# Mutating an antibody Fv against a glutaredoxin-like domain

The target is a glutaredoxin-like domain from Pseudomonadota.

Target sequence: MMKVDPAIDLVVYGREACHLCEQMVQALKQHQSRLSFDFQVIDIDTDSQLVSRYNDKVPVLMSLSGQKEICRYYLDTSALDDYLASFR

Starting Fv, numbered sequentially along each chain: VH: EVQLVESGGGLVRPGRSLRLSCTVSGFTIRRSSMSWVRQAPGKGLEWISFIKVIVGGETKEYAASVKGRFTISRDDSKNIAYLQMNSLKTEDTAVYYCTRIRLTWISPDSGGEIYVWGQGTTVTVSS VL: DIQMTQSPSSLSASVGDRVTITCRTSQDISKKLAWYQQKPGKAPKLLIFDASLLQTGVPSRFSGSGSGTVFTLTISSLQPEDFAAYYCQQYRSSLLTFGQGTRLEIK

Predicted complex (target, then binder):
């Protein structure tokens, strides 16, 4: 896990040659037109600990500050919206 | 609503300096990747500087045409991005746009698409 | 730096025409390409990202395709408000680059 108080809280653990990862990223970018949030993708293949934990289980949308999984495989917009609403 | 408002443009002689400001609203600049794009009169778009914000840090990039002369920075407490332009040349004459970049992948080599543009501020470098 | 070449540099077309603008890159950029529209005296706006995805609020007559080194922007039925300059931009590299632009004039 990256050190806390990141400028970017929401991350997708994924990899580049991953169809489901591509789909989640596209869904997130489309959802950004409705709600204000930022996200970034961490390529798990750059970190052996991430590979050990997530190898065949990507994509995973995580909150780094909350240390909480929002959803995996497909974007759950209700779960994301509930998480984003908790900061209001 | 998200807005980017540039200021600080004007007429300046070659060799002098000028600082552009980009005041942002509707988002927190600390959490955003920002860039500057310019457009000389009657010409196309030229990206010139990029402040990348990633998990765990930030980096700065410059186009070869301005590297060593221009410095991008930001003041998180004021929610303002800056472009310090030194040793100005007549070919720096342009409209300067402040922009917000959607930086998706965390990699030293990755960029992103520009999805928010300011209205621009004009810099004229002339004798 | 990744060089971007647009063709044509300019074109004239009539309302209702199908228009295609091509962007060629000096390196494989996967699908990391955006298209922008700039009307005279205005800031550019994002039309297409990730080569083929339509930005919210952009009319469906705009579409994008391509991957690797050749990309196209297509307007399926040209409207008078589509008179503008069009630019491609790659973001495979953090050293962002634009195509030289295509001016679209409506007859």
């Amino acid at each position: 896990m990256m050190k806390v108080d990141p400028a970017i809280d929401l991350v997708v653990y994924g990899r580049e040659a991953c169809h489901l990862c591509e789909q989640m990223v596209q869904a997130l970018k489309q959802h950004q037109s409705r709600l204000s949030f930022d996200f970034q993708v961490i390529d798990i293949d750059t970190d052996s600990q991430l590979v050990s934990r997530y190898n065949d289980k990507v994509p995973v949308l995580m909150s780094l500050s909350g240390q909480k999984e929002i959803c995996r495989y497909y974007l759950d917009t209700s779960a994301l919206d509930d998480y984003l609403a908790s900061f209001r | 609503e998200v807005q980017l408002v540039e200021s600080g443009g004007g007429l300046v002689r070659p060799g002098r300096s000028l600082r552009l400001s980009c005041t942002v609203s509707g988002f927190t600049i600390r959490r955003s990747s920002m860039s500057w794009v310019r457009q000389a009169p009657g010409k196309g778009l030229e990206w010139i500087s990029f402040i990348k914000v990633i998990v765990g840090g930030e980096t700065k990039e410059y186009a070869a045409s301005v590297k060593g002369r221009f410095t991008i920075s930001r003041d998180d407490s004021k929610n303002i991005a800056y472009l310090q332009m030194n040793s100005l040349k007549t070919e720096d004459t342009a409209v300067y746009y402040c922009t917000r970049i959607r930086l998706t992948w965390i990699s030293p080599d990755s960029g992103g698409e520009i999805y928010v543009w300011g209205q621009g501020t004009t810099v004229t470098v002339s004798s | 730096d990744i060089q971007m070449t647009q063709s044509p540099s300019s074109l004239s077309a009539s309302v209702g025409d199908r228009v295609t603008i091509t962007c060629r890159t000096s390196q494989d950029i996967s699908k990391k390409l955006a298209w922008y529209q700039q009307k005279p005296g205005k800031a550019p706006k994002l039309l297409i990202f990730d080569a083929s995805l339509l930005q919210t609020g952009v009319p469906s007559r705009f579409s994008g395709s391509g991957s690797g080194t050749v990309f196209t922007l297509t307007i399926s039925s040209l409207q008078p408000e589509d008179f503008a300059a069009y630019y491609c931009q790659q973001y495979r590299s953090s050293l962002l680059t634009f195509g030289q632009g295509t001016r679209l004039e409506i007859k």

All structures and binding outcomes here are computed predictions, not measurements.

## 1. Heavy-chain T104→K

Heavy-chain T104, in CDR-H3, rests against the target's K29 and F39 and forms a backbone hydrogen bond with its V41. What does T104→K do to the interaction?

It loosens the predicted interaction greatly, and the starting design remains the running best. No reliable bound structure emerges, but a long, positive side chain plausibly fits poorly beside the target's own lysine.

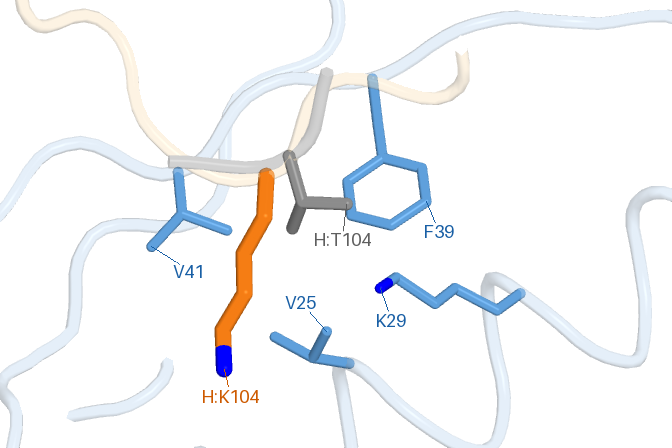
Heavy-chain T104→K, with the old side chain gray, the new one orange, and target V25, K29, F39 and V41 blue. Only one of the repeated predictions is pictured each time, with dashes for its possible hydrogen bonds; only those that persist from model to model count as bonds in the text.

## 2. Heavy-chain E113→F

Heavy-chain E113, in CDR-H3, forms a salt bridge with target K29. Does E113→F hurt or help?

It hurts predicted binding badly and is dropped. The complex cannot be modelled with confidence; the likely cost is the loss of a negative partner for that lysine.

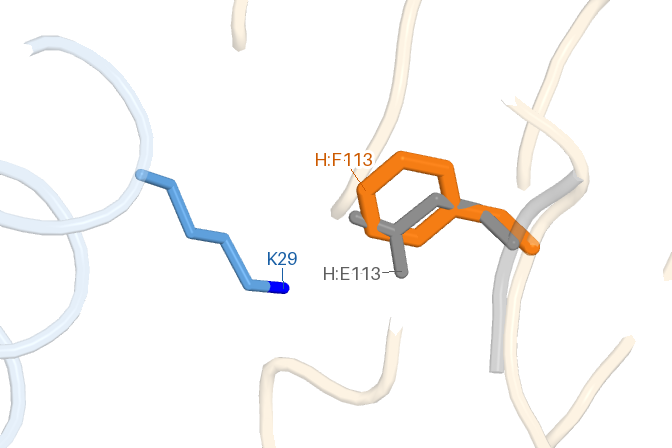
Heavy-chain E113→F near target K29, with the variant laid onto the earlier pose.

## 3. Heavy-chain R102→K + light-chain T56→Y

Heavy-chain R102, in CDR-H3, lies against target K29 despite their like charges and hydrogen-bonds to target Q32. Light-chain T56, in CDR-L2, touches and hydrogen-bonds to target S33. What does the pair of mutations do to binding?

It weakens predicted binding, so neither is kept. The lysine holds target Q32 but leaves K29, the tyrosine touches target S33 without a hydrogen bond, and heavy-chain I106 loses target I42. Either mutation could be responsible.

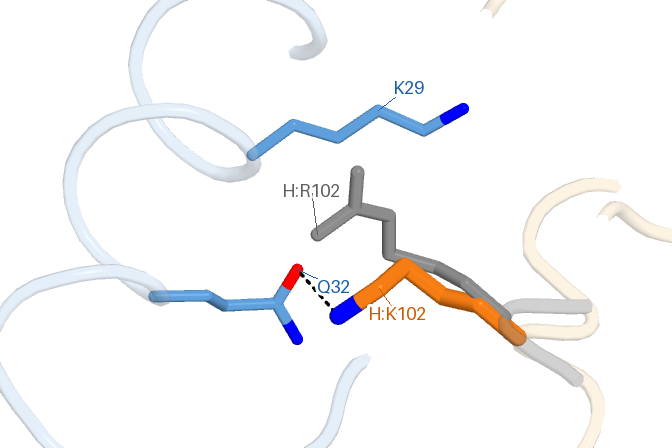
Heavy-chain R102→K beside target K29 and Q32.

## 4. Heavy-chain V53→I

Heavy-chain V53, in CDR-H2, hydrogen-bonds through its backbone to target Q40. Is binding weaker or stronger with V53→I?

Neither, by prediction, so valine stays. Isoleucine keeps the bond and adds contact with target I8, which apparently counts for little.

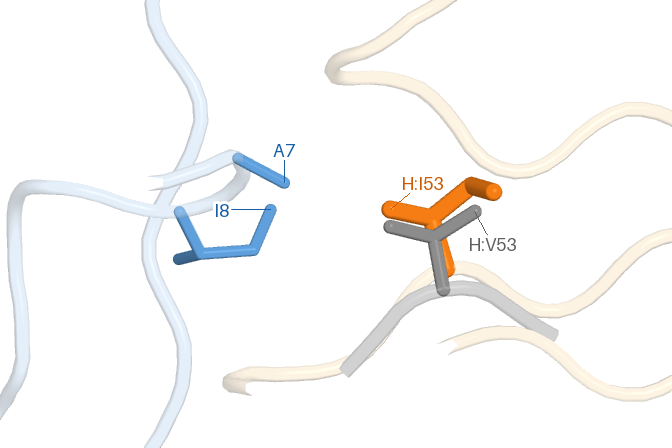
Heavy-chain V53→I beside target A7 and I8.

## 5. Heavy-chain T104→I

Heavy-chain T104 sits against target K29 and F39, its backbone paired with target V41. Were the binder to carry T104→I, how would it fare?

Likely worse than the running best, so threonine stays. Isoleucine keeps the backbone bond and adds packing with target V25 and V41, but heavy-chain W105 loses target D43. Threonine's small size or its hydroxyl may matter more than extra hydrophobic contact.

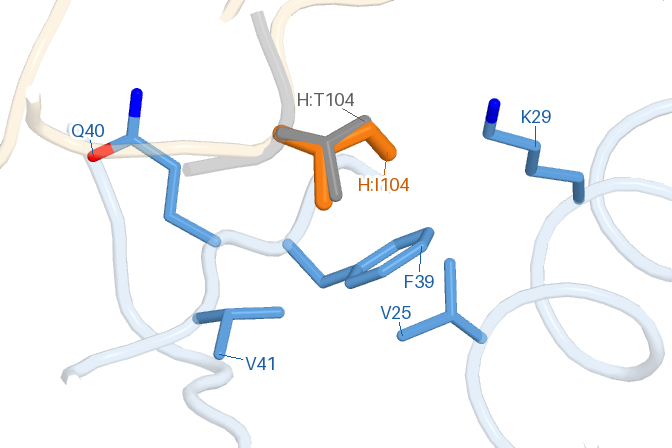
Heavy-chain T104→I among target V25, K29, F39, Q40 and V41.

## 6. Heavy-chain L103→Q

The backbone of heavy-chain L103, in CDR-H3, hydrogen-bonds to target Q40. Would L103→Q move this binder backward or forward?

Backward: predicted binding worsens, and leucine stays. Glutamine only grazes target F39 and Q40, while heavy-chain R30, V53 and V55 each lose a contact. A hydrophobic side chain here may help position the neighbouring loops.

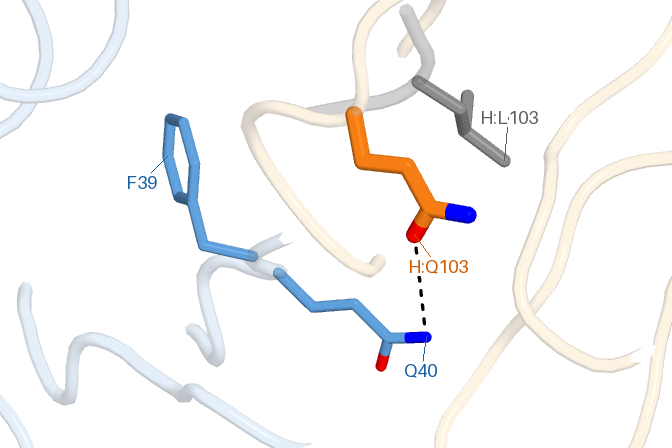
Heavy-chain L103→Q beside target F39 and Q40.

## 7. Heavy-chain M34→L + I106→V

Heavy-chain M34, in CDR-H1, has no lasting target contact, while heavy-chain I106, in CDR-H3, leans on target Q40 and I42. What do these mutations do to the interaction?

They tighten the predicted interaction, and both enter the running best. The leucine still makes no steady contact. The valine keeps the packing and adds a backbone hydrogen bond with target V41, perhaps because a smaller side chain lets the backbones approach. Neither mutation is tested alone, so the credit cannot be assigned.

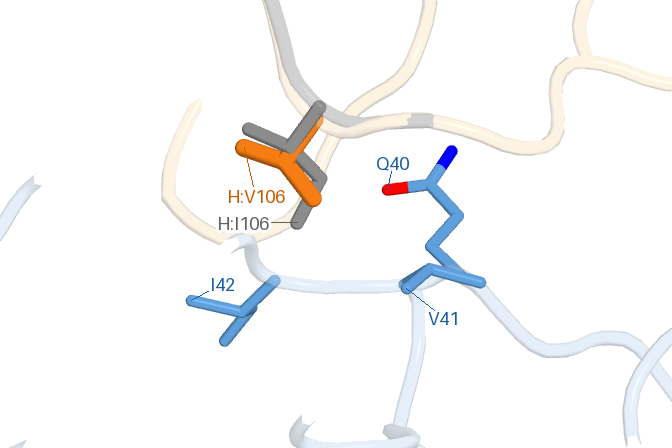
Heavy-chain I106→V beside target Q40, V41 and I42.

## 8. Heavy-chain R102→I

Heavy-chain R102 still lies against the similarly charged target K29. Does R102→I hurt or help?

It hurts predicted binding, and arginine stays. Isoleucine merely brushes target Q32; heavy-chain I54 also loses its packing with target Q40, and light-chain T56 with target S33. Arginine's reach seems to outweigh any charge repulsion.

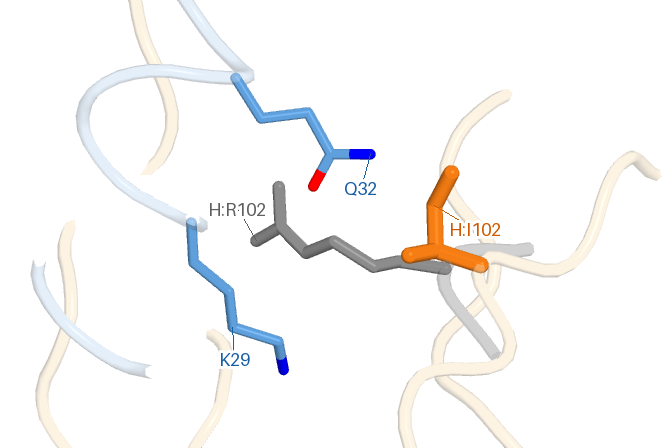
Heavy-chain R102→I beside target K29 and Q32.

## 9. Heavy-chain T28→R

Heavy-chain T28, in CDR-H1, makes no consistent contact with the target. What does T28→R do to binding?

It strengthens predicted binding and joins the running best. Arginine finds no steady partner either, so the contacts do not explain the gain.

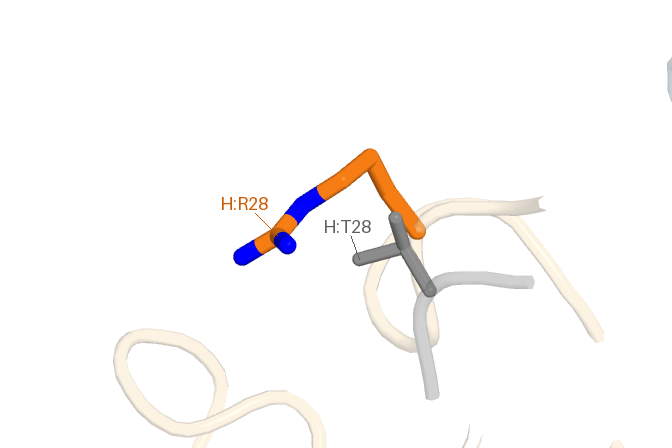
Heavy-chain T28→R, with no target residue close enough to draw.

## 10. Heavy-chain S32→Q

Heavy-chain S32, in CDR-H1, just reaches target D38. Is binding weaker or stronger with S32→Q?

Weaker, by prediction, so serine stays. Glutamine does gain a hydrogen bond to target D38, but its bulk may crowd a residue already paired with heavy-chain R100.

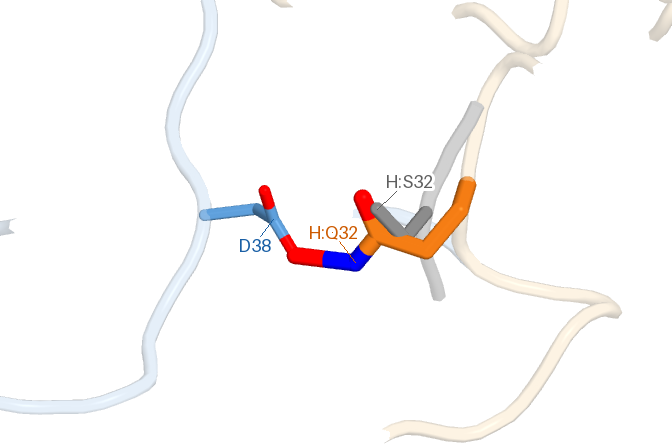
Heavy-chain S32→Q beside target D38.

## 11. Light-chain R92→K

Light-chain R92, in CDR-L3, has no stable target contact at this stage. Were the binder to carry R92→K, how would it fare?

Likely on par with the running best, which is unchanged. Lysine keeps the charge and likewise holds no contact, probably leaving the target little to notice.

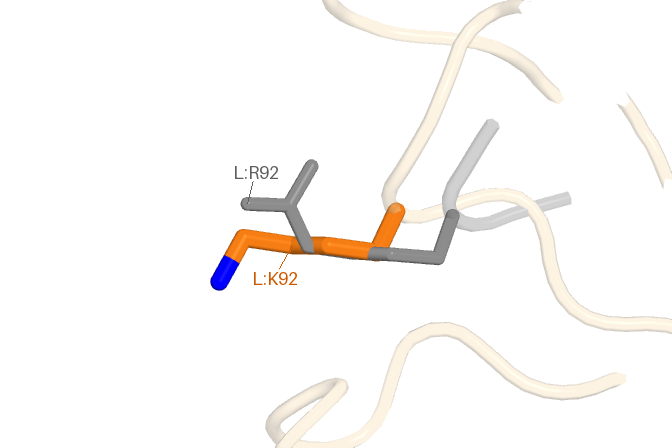
Light-chain R92→K, with no target residue close enough to draw.

## 12. Heavy-chain T104→Y + W105→M

Heavy-chain T104 now hydrogen-bonds to target K29 as well as to the V41 backbone. Its neighbour W105 spreads across target R15, E16, V41 and D43. Would these mutations move the binder backward or forward?

Far backward in predicted binding, and both are dropped. Tyrosine touches target V25 and V41 but makes neither hydrogen bond, and methionine reaches only target Q40. Broken backbone pairing and the loss of tryptophan's broad face could both contribute.

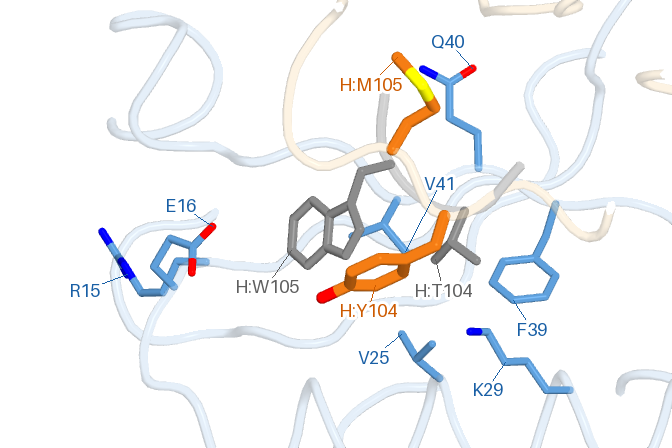
Heavy-chain T104→Y + W105→M among target R15, E16, V25, K29, F39, Q40 and V41.

## 13. Heavy-chain L103→I

Heavy-chain L103 still holds target Q40 through its backbone. What does L103→I do to the interaction?

It tightens the modelled interaction and is carried forward. The backbone bond persists, heavy-chain V55 picks up target L64, and light-chain K32 gains a salt bridge with target E16. Isoleucine, hydrophobic unlike glutamine and branched nearer the backbone than leucine, may steady the loop in an extended shape.

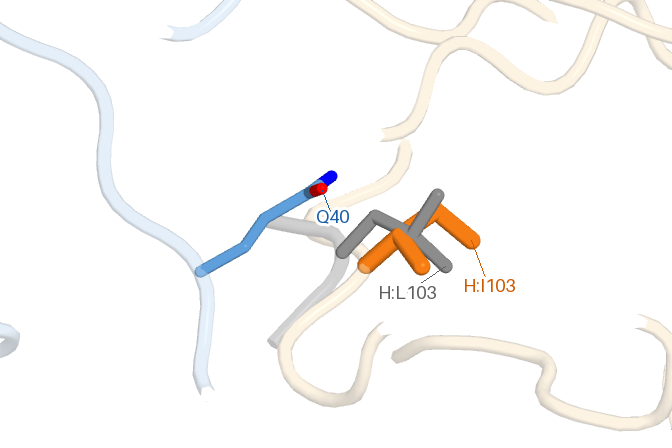
Heavy-chain L103→I beside target Q40.

## 14. Heavy-chain E113→M + light-chain L53→Q

Heavy-chain E113 pairs its charge with target K29, and light-chain L53, in CDR-L2, rests on target Q26. Do these mutations hurt or help?

They hurt predicted binding severely and are discarded. Neither new residue keeps a steady contact, the binder shifts, and heavy-chain R30 loses its salt bridge with target D5. Step 2 points toward the missing glutamate, though the light-chain mutation may add to the damage.

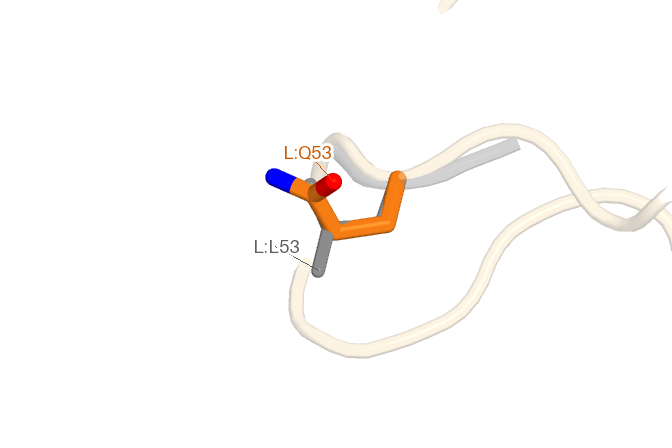
Light-chain L53→Q, with the old binder laid onto the new pose and no target residue close enough to draw.

## 15. Heavy-chain R100→K

Heavy-chain R100, in CDR-H3, forms a salt bridge with target D38. What does R100→K do to binding?

Nothing notable: predicted binding holds steady, and arginine stays. Lysine preserves the bridge while hydrogen bonds elsewhere come and go, suggesting that charge is what matters here.

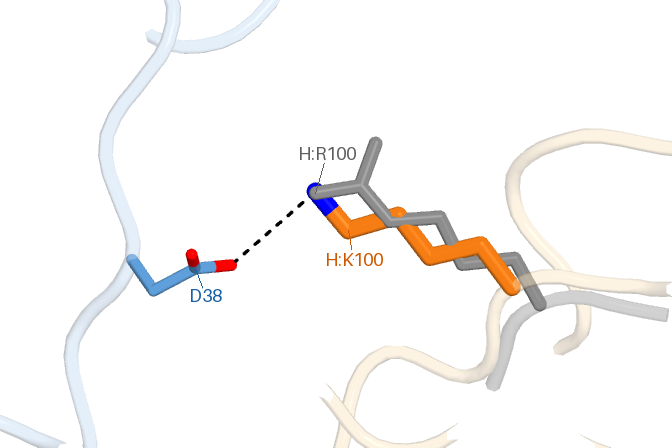
Heavy-chain R100→K beside target D38.

## What this target wants

The best design carries heavy-chain T28→R + M34→L + L103→I + I106→V and is predicted to bind far better than the start.

Final sequence: VH: EVQLVESGGGLVRPGRSLRLSCTVSGFRIRRSSLSWVRQAPGKGLEWISFIKVIVGGETKEYAASVKGRFTISRDDSKNIAYLQMNSLKTEDTAVYYCTRIRITWVSPDSGGEIYVWGQGTTVTVSS VL: DIQMTQSPSSLSASVGDRVTITCRTSQDISKKLAWYQQKPGKAPKLLIFDASLLQTGVPSRFSGSGSGTVFTLTISSLQPEDFAAYYCQQYRSSLLTFGQGTRLEIK

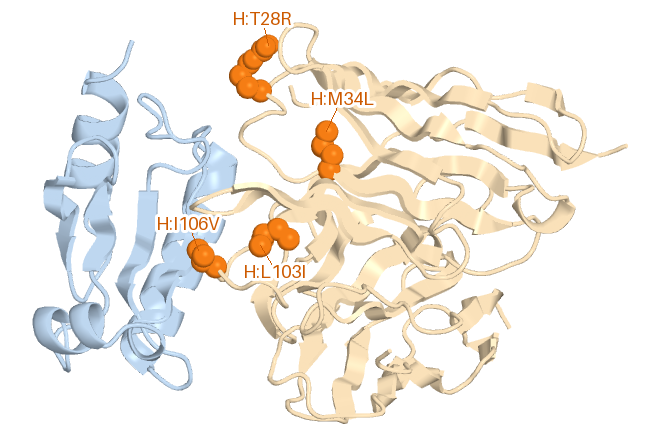
The final complex, with the target pale blue, the binder pale orange and the mutated side chains as orange spheres.

The predictions favor a CDR-H3 whose backbone bonds along the target strand at Q40 and V41. On the heavy chain, that means isoleucine at 103, a small, polar threonine at 104 and probably a broad tryptophan at 105. Valine at 106 is favored together with leucine at 34, and arginine at 28 helps for reasons the contacts do not show.

They also favor matched charges. Target K29 meets acidic heavy-chain E113 and light-chain D50, while target D38 accepts arginine or lysine at heavy-chain 100. In the final model, target D5 pairs with heavy-chain R30 and R31, and target E16 with light-chain K32 and R92.

The heavy-chain changes they disfavor are larger residues at 104, loss of the acid at 113, isoleucine at 102, and glutamine at 32 or 103, even where the new side chain adds a contact.